Researcher: The starting design is a nanobody against 2-amino-4-deoxychorismate dehydrogenase, with both chains numbered sequentially. How does it sit?

Target: MKVVAFNGSPRKNGNTFASLKIVLSKLEQEGIETELIQLGGKRLSGCKACGGCIRNKDKRCTITDDDMNTFIAKMIEADGIIIGSPVYFGNVTPEVKALIDRSGFVSSANGGLFKRKVGAAVVAARRAGANFTYAAINFFFGINQMIVPNSSYWNMTLSRDIGDLEKDEEGKRTFATLGENMAWLLKKMA

Starting design: QVQLVESGGGLVQAGASLRLSCAASGSIDPRKMLLMGWYRQAPGKQRELVAAINVDNGVTNYADSVKGRFTISRDRAKNMVYLQMNSLKPEDTAVYYCNFIQFEFFKEDESWGQGTQVTVSS

The two are predicted to dock like this:
């Protein structure tokens, strides 16, 4: 069993990264293979609404001058998908939105490539906007008929500076419990 | 059921122009994403995309072999698509097929025309 996680923050070692590492650590303790992909900071086009993936039906986006098709292939191969994002103006980063839109169209054009995969959102917020960002990621899981395990709270931390997650005991517990519940679910579905 | 009627094919000399038309009729749902395009197939070759358009927003795609020479356009109100083919070459000789897709997440309905012959003599 394999879980792919996307760090939507341009900060490779910030609170989104640290939050994702807690979840992935719990999955690995349960014998689940994990991969963490740095998504934030990459040059990724948004969806152009060209219809090419619908015409081609080849499980690919027709925009090939970036890494999106590599990411889509990893999402298709994985049993679980974790999307981590900081809060940018009350929402996900542009790279996360590009992933959502382009992979979502490719999936829907090919009969639903993510159906019954396990999905989880992970959010790191400085202040406001965590709830909406969390919901935005879950809407992507919902339209793809994915199964979303819950935790002891919403999957978020209120952490401003690099390292602040270490001071958020409730946030750390939430991410650890998410990893445990996700591992339990993946094993039950296998 | 969507029916496609192509017209405008024929025999022309190299360097000439042709305009193909395709009319879509039948059970068209304007709430779905509507995609139209032209494919071509020369004898002994695989069918290849020539040009495509999203009918709603006008976004187009072209095969590299026709960029700068061919232009796809649409009349959204009439569900028609046109292919203006300029500077025709003998290698453009093929049967040209109109394609129509209506798509609503996870479901699609695809239709093809009967084809129209384009022959470009040297």
């Amino acid at each position: 069993m394999k879980v792919v996680a996307f760090n939507g923050s341009p900060r490779k070692n910030g609170n989104t990264f640290a939050s994702l590492k807690i979840v992935l650590s719990k999955l690995e303790q349960e014998g689940i293979e994990t991969e963490l992909i740095q998504l934030g900071g990459k040059r990724l086009s948004g969806c152009k609404a060209c219809g090419g993936c619908i015409r081609n039906k080849d499980k690919r986006c027709t925009i090939t001058d970036d890494d999106m098709n590599t990411f889509i292939a990893k999402m298709i191969e994985a049993d679980g998908i974790i999307i981590g994002s900081p809060v940018y103006f009350g929402n996900v980063t542009p790279e996360v939105k590009a992933l959502i839109d382009r992979s979502g169209f490719v999936s829907s054009a090919n009969g639903g490539l993510f159906k019954r995969k396990v999905g989880a959102a992970v959010v790191a917020a400085r202040r406001a906007g965590a709830n909406f960002t969390y919901a935005a990621i879950n809407f992507f899981f919902g339209i793809n008929q994915m199964i979303v395990p819950n935790s002891s709270y919403w999957n978020m931390t209120l952490s401003r500076d690099i390292g602040d997650l270490e001071k958020d005991e409730e946030g750390k517990r939430t991410f650890a419990t998410l990893g445990e519940n996700m591992a339990w679910l993946l094993k039950k579905m296998a | 059921q969507v029916q496609l009627v192509e017209s405008g094919g024929g025999l022309v000399q190299a360097g000439a122009s042709l305009r193909l038309s395709c009319a879509a009729s039948g059970s068209i749902d304007p709430r779905k994403m509507l995609l139209m395009g032209w494919y071509r197939q020369a004898p002994g070759k695989q069918r290849e995309l020539v040009a495509a358009i999203n009918v709603d927003n006008g976004v187009t795609n072209y095969a590299d072999s026709v960029k700068g020479r061919f232009t796809i356009s649409r009349d959204r109100a009439k569900n028609m698509v046109y292919l203006q083919m300029n500077s025709l070459k003998p290698e453009d000789t093929a049967v040209y097929y109109c394609n129509f897709i209506q798509f609503e997440f996870f479901k699609e309905d695809e239709s093809w025309g009967q084809g129209t012959q384009v022959t470009v003599s040297s």

Modeller: Every structure and outcome here is a prediction, with no measured affinity behind it. CDR1 and CDR2 meet the target's Ala49–Gly51 loop and helical Ile54 and Arg55. CDR3 lays three phenylalanines across a patch including target Ser108 and Ile143, while its Glu108 pairs with target Lys57.

Researcher: What about tryptophan in place of the binder's Leu35 and Asn57, glutamate in place of Asn54 and arginine in place of Glu110?

Modeller: That variant ranks far worse, with no reliable pose. Tryptophan may crowd the spot where Leu35 meets target Gly51 and Ile54.

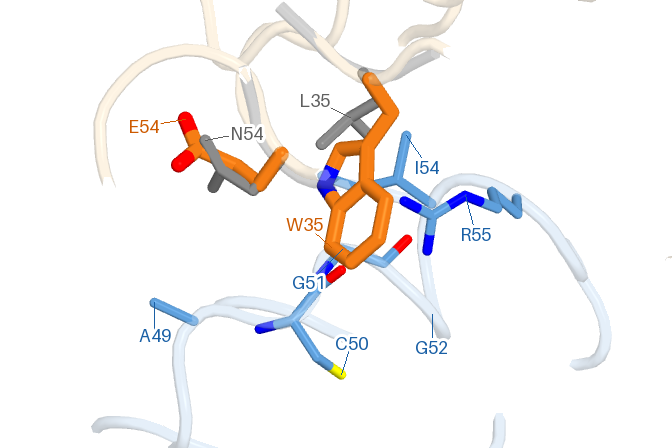
Trp35 and Glu54 overlaid on the earlier pose near target Ala49 and Ile54, with old side chains gray, new ones orange and the target blue. Each close-up shows one of several predicted models, with close polar atoms joined by dashes; only those that persist from model to model count as bonds in the text.

Researcher: And histidine in place of Phe105, tyrosine in place of Phe106 and valine in place of Glu108?

Modeller: A predicted gain, making this the working design. His105 and Tyr106 keep ring packing while adding hydrogen bonds to target Ser108 and the Ile143 backbone, which plausibly suits this partly polar patch. Val108 trades a salt bridge for packing against target Ile54 and Lys57.

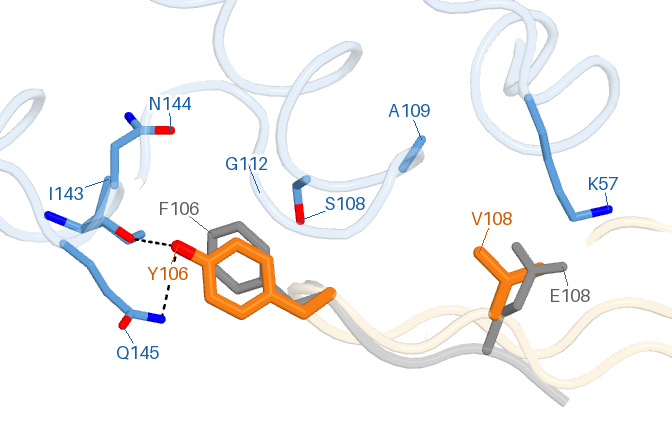
Tyr106 and Val108 with target Lys57, Ser108 and Ile143.

Researcher: Aspartate in place of Gly37, lysine in place of Ile101 and asparagine in place of Glu110?

Modeller: This ranks worse. Asp37 gains a salt bridge to target Arg55, but Lys101 puts positive charge against that arginine, and Asn110 loses the working design's bridge to target Lys57.

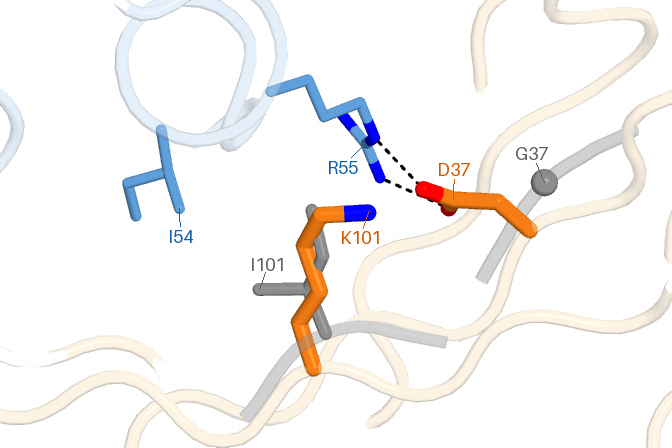
Lys101 and Asp37 with target Ile54 and Arg55.

Researcher: Alanine in place of Gly37, glycine in place of Ala52, serine in place of Asn57 and valine in place of Asn61?

Modeller: The set is computed to be favorable and carries forward. All four only graze the target, and Ser57 gives up a hydrogen bond to target Ala49. The benefit may be indirect, as Leu35 now reaches target Arg55, and Val59 target Ala49.

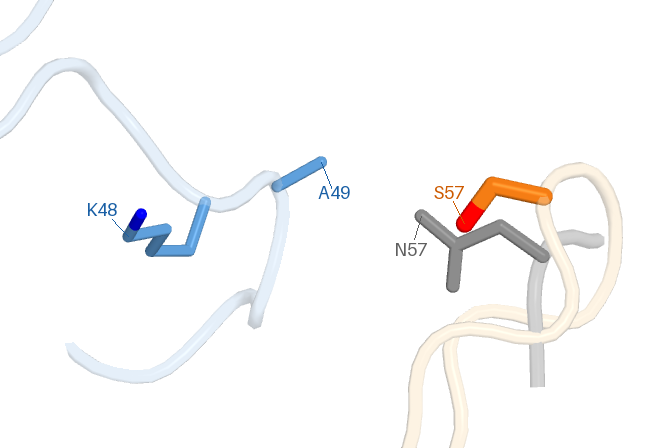
Ser57 beside target Lys48 and Ala49.

Researcher: Phenylalanine in place of Met33, tyrosine in place of Met36, and glutamate in place of Ile53 and Asn54?

Modeller: A predicted loss. Phe33 adds packing on target Ile54 and Tyr36's backbone bonds to target Arg55, but Glu54 drops the bond to target Ala49's backbone, perhaps because glutamate lacks asparagine's hydrogen-bond donor.

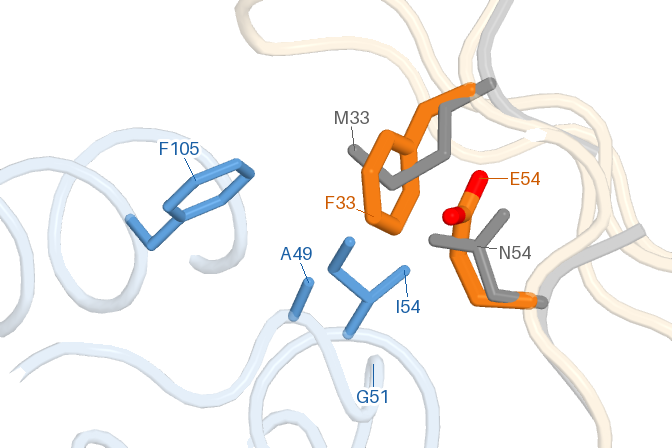
Phe33 and Glu54 with target Ala49, Ile54 and Phe105.

Researcher: Tyrosine in place of Leu35 and Met36, phenylalanine in place of Ile101 and serine in place of His105?

Modeller: It ranks far worse. The rings at 35 and 101 still pack, though Tyr35 loses target Arg55. Serine seems too short to keep histidine's bonds to target Ser108 and Ile143.

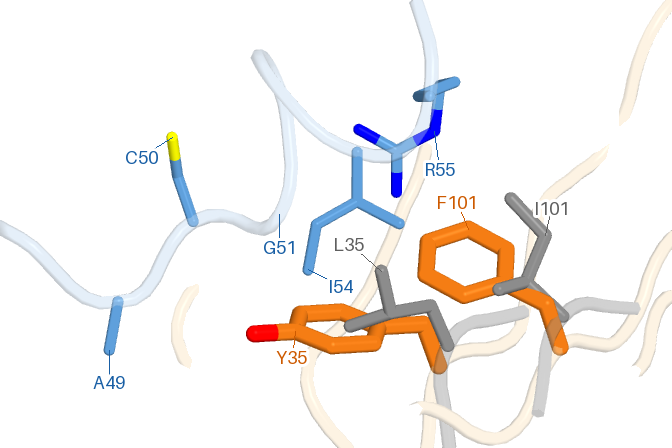
Tyr35 and Phe101 with target Gly51, Ile54 and Arg55.

Researcher: Threonine in place of Gly52, proline in place of Ser57, leucine in place of Phe103 and asparagine in place of Tyr106?

Modeller: A large predicted loss, despite Thr52 bonding to target Arg55. Phe103 spans the target's Ile54, Phe105, Ser108 and Ala109, whereas the smaller leucine keeps only Ile54. Asn106 also surrenders tyrosine's bonds to target Ile143 and Gln145.

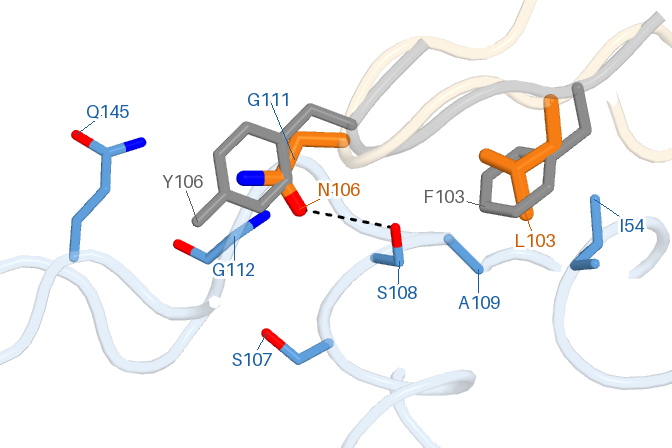
Asn106 and Leu103 with target Ile54, Ser108 and Gln145.

Researcher: Glutamine in place of Leu35, aspartate in place of Ala37, valine in place of His105 and asparagine in place of Tyr106?

Modeller: These edits are computed to be unfavorable. Asp37 pairs with target Arg55, but polar Gln35 retains only target Gly51. Val105 touches target Ile143 without hydrogen bonding, and Asn106 reaches less far than tyrosine.

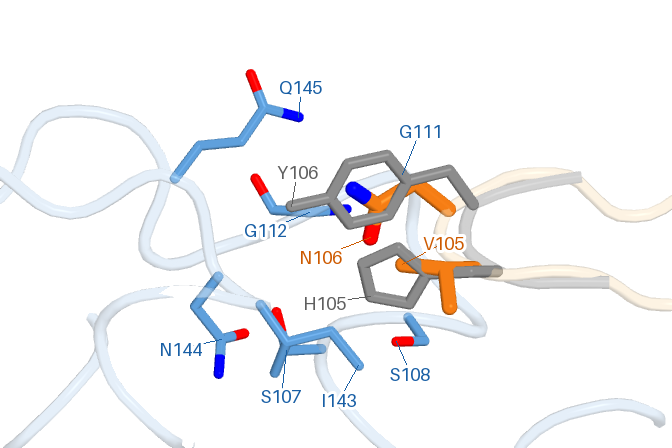
Asn106 and Val105 with target Ser108, Gly112 and Ile143.

Researcher: Proline in place of Leu35, aspartate in place of Gly52 and Asn54, and leucine in place of Val108?

Modeller: The variant ranks far worse and finds no dependable pose. Proline might distort the backbone where Leu35 meets the target's helix, but the cause is unresolved.

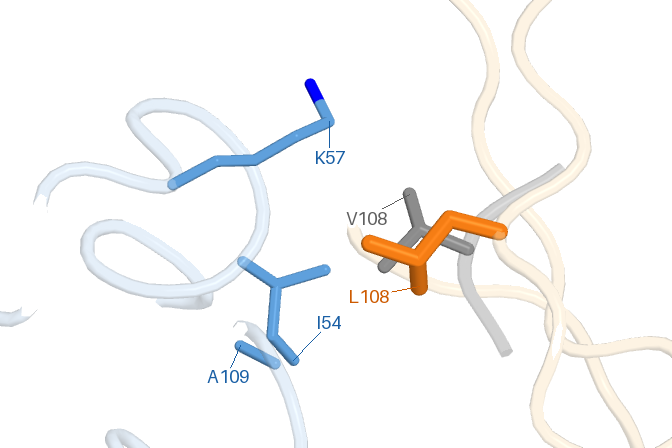
Leu108 overlaid on the earlier pose near target Ile54, Lys57 and Ala109.

Researcher: Alanine in place of Gly52, asparagine in place of Val61 and Lys107, and phenylalanine in place of His105?

Modeller: That ranks worse. Phe105 packs against target Ser108 and Ile143, but its ring cannot supply histidine's hydrogen bonds. Leu35 also loses target Arg55.

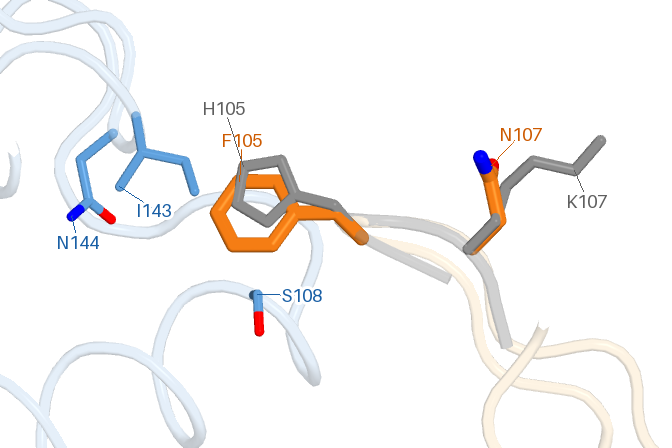
Phe105 and Asn107 with target Ser108 and Ile143.

Researcher: Isoleucine in place of Leu35, leucine in place of Ile53 and proline in place of Ile101?

Modeller: A large predicted loss, with no trustworthy pose. Ile101 normally lies against target Arg55, and proline could remove that support and bend the base of CDR3.

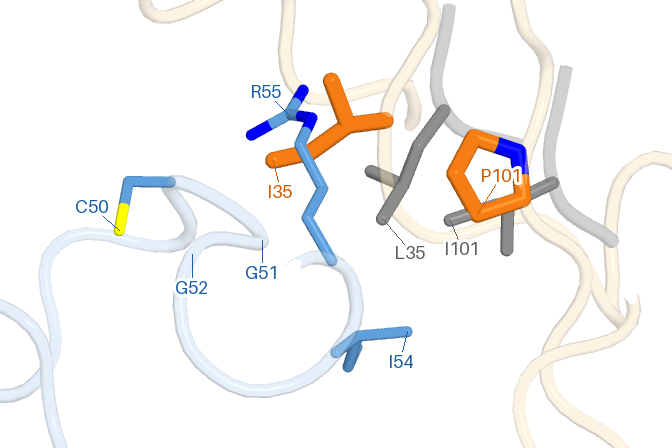
Ile35 and Pro101 overlaid on the earlier pose near target Ile54 and Arg55.

Researcher: Alanine in place of Gly52, asparagine in place of Ser57 and Val61, and phenylalanine in place of His105?

Modeller: Restoring these starting residues is computed to be unfavorable. Histidine's bonds vanish again, and Leu35 and Val59 lose target Arg55 and Ala49, respectively.

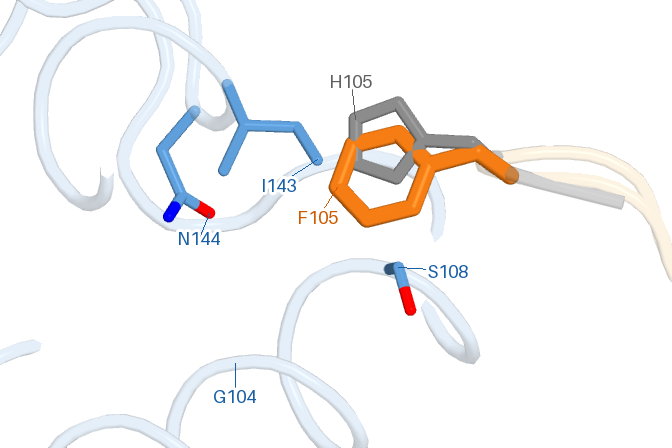
The binder's Phe105 beside target Ser108 and Ile143.

Researcher: Aspartate in place of Pro30, leucine in place of Met36 and Tyr106, and glutamate in place of Ser57?

Modeller: This ranks better and becomes the working design. Leu36's backbone bonds to target Arg55, and Glu57 packs on target Ala49, while Asp30 makes no lasting contact. Leu106 keeps the backbone bonds to target Ser108 but loses those to target Ile143 and Gln145, so tyrosine's reach appears dispensable here.

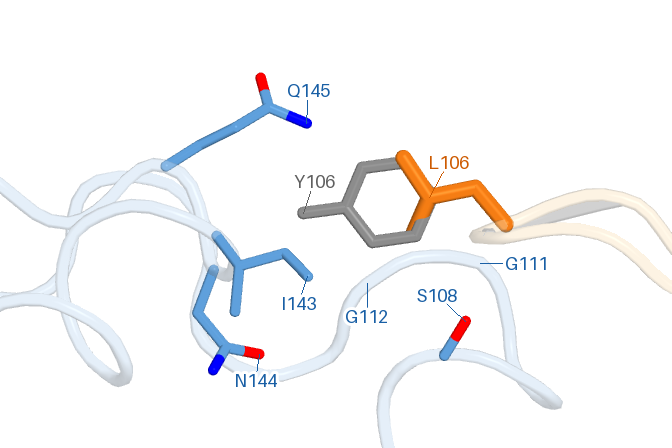
Leu106 with target Ser108, Gly111 and Gln145.

Researcher: Aspartate in place of Gly52, leucine in place of Ile53 and glycine in place of Glu110?

Modeller: It ranks far worse. Asp52 forms a salt bridge with target Arg55, but that arginine loses Leu35's packing and the backbone bond at 53. Gly110 cannot pair with target Lys57.

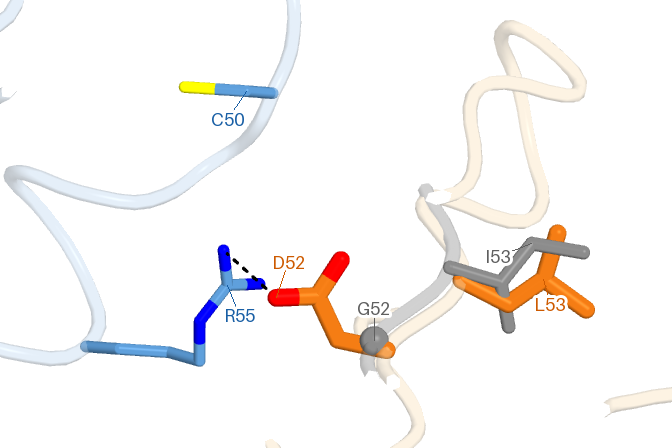
Asp52 and Leu53 with target Cys50 and Arg55.

Researcher: Alanine in place of Gly52, phenylalanine in place of His105 and Leu106, and glutamate in place of Val108?

Modeller: A predicted loss. Glu108 regains its bridge to target Lys57 but leaves target Ile54 and Ala109. The phenylalanines pack without hydrogen bonding, and as Ala52 presses on target Arg55, the backbone bonds from Leu36 and Ile53 disappear.

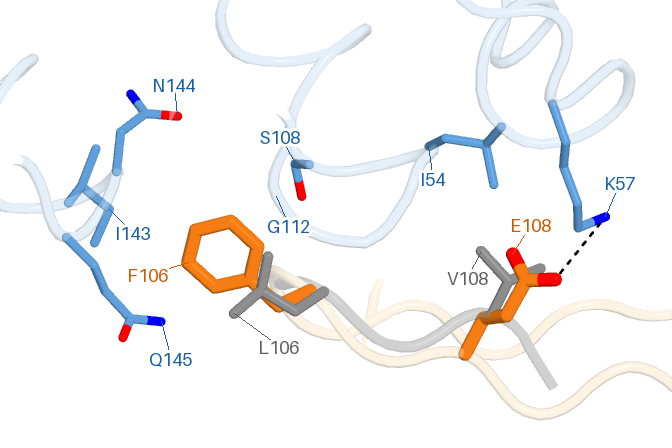
Phe106 and Glu108 with target Lys57, Ser108 and Ile143.

Researcher: Isoleucine in place of Leu35, and leucine in place of Ile53 and Val108?

Modeller: This variant ranks worse. Ile35 loses target Gly51, Leu108 keeps only target Lys57, and both backbone bonds to target Arg55 go. Shape seems to matter even among similar hydrophobic residues.

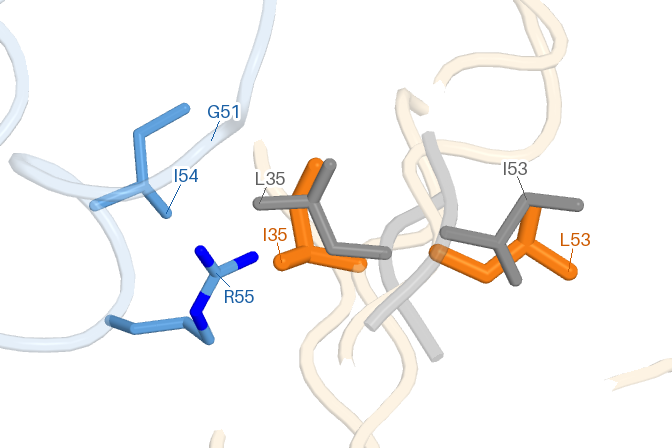
Ile35 and Leu53 with target Gly51, Ile54 and Arg55.

Researcher: Leucine in place of Gly52, lysine in place of Glu57 and phenylalanine in place of Leu106?

Modeller: They are computed to be strongly unfavorable, although Phe106 packs more widely and the binder's Lys57 still meets target Ala49. Leu52 contacts target Arg55 while Leu35, Leu36 and Ile53 lose it, suggesting that bulk at 52 displaces the arginine.

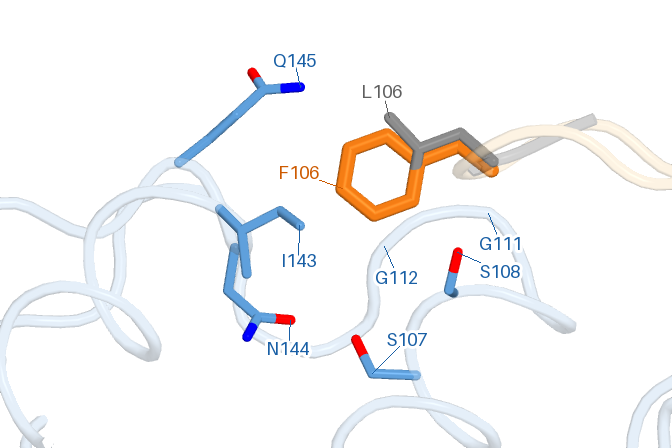
Phe106 with target Ser108, Gly112 and Gln145.

Researcher: Aspartate in place of Gly52, tyrosine in place of Val59, leucine in place of Phe103 and glutamine in place of Lys107?

Modeller: A large predicted loss, without a credible pose. Filling position 52 and removing the ring at 103 are plausible causes, though tyrosine might also crowd target Ala49 and Cys50.

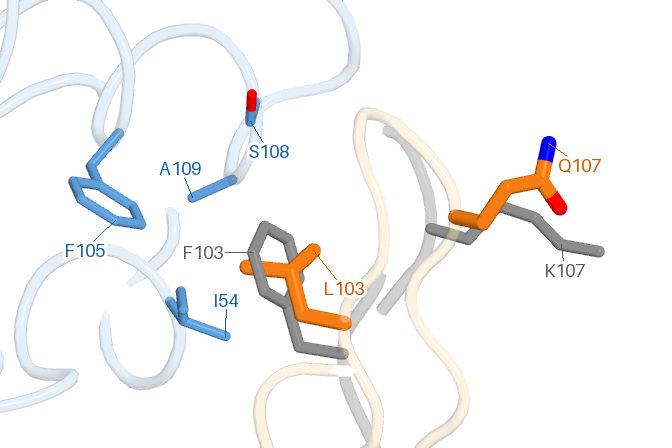
Leu103 and Gln107 with target Ile54, Phe105 and Ser108.

Researcher: Which design is best overall, and what does this target want?

Modeller: The working design that introduced Asp30, Leu36, Glu57 and Leu106 ranks far better than the start, with a confidently predicted interface.

Final design: QVQLVESGGGLVQAGASLRLSCAASGSIDDRKMLLLAWYRQAPGKQRELVAGINVDEGVTVYADSVKGRFTISRDRAKNMVYLQMNSLKPEDTAVYYCNFIQFEHLKVDESWGQGTQVTVSS

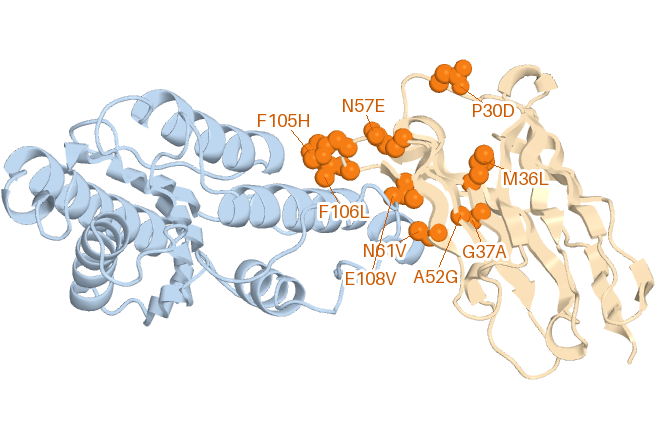
The final complex, target pale blue and binder pale orange, with side chains that differ from the start as orange spheres.

Modeller: No edit appears alone, so individual preferences are inferences. Around the target's Ile54 and Arg55, the predictions favor close hydrophobic packing from the binder's Leu35, Ile101, Phe103 and Val108, with glycine at 52 leaving room for the arginine to bond to the backbone at 36 and 53.

Polar contacts flank that core: Asn54 to target Ala49, His105 to target Ser108 and Ile143, the backbone at 106 to target Ser108, and Glu110 to target Lys57. The predictions discourage replacing Leu35 or His105, enlarging 52, shrinking Phe103 and putting proline at 35 or 101. Every variant adding an aspartate to pair with target Arg55 ranks worse, so the predictions favor preserving the fit around that arginine over adding a salt bridge to it.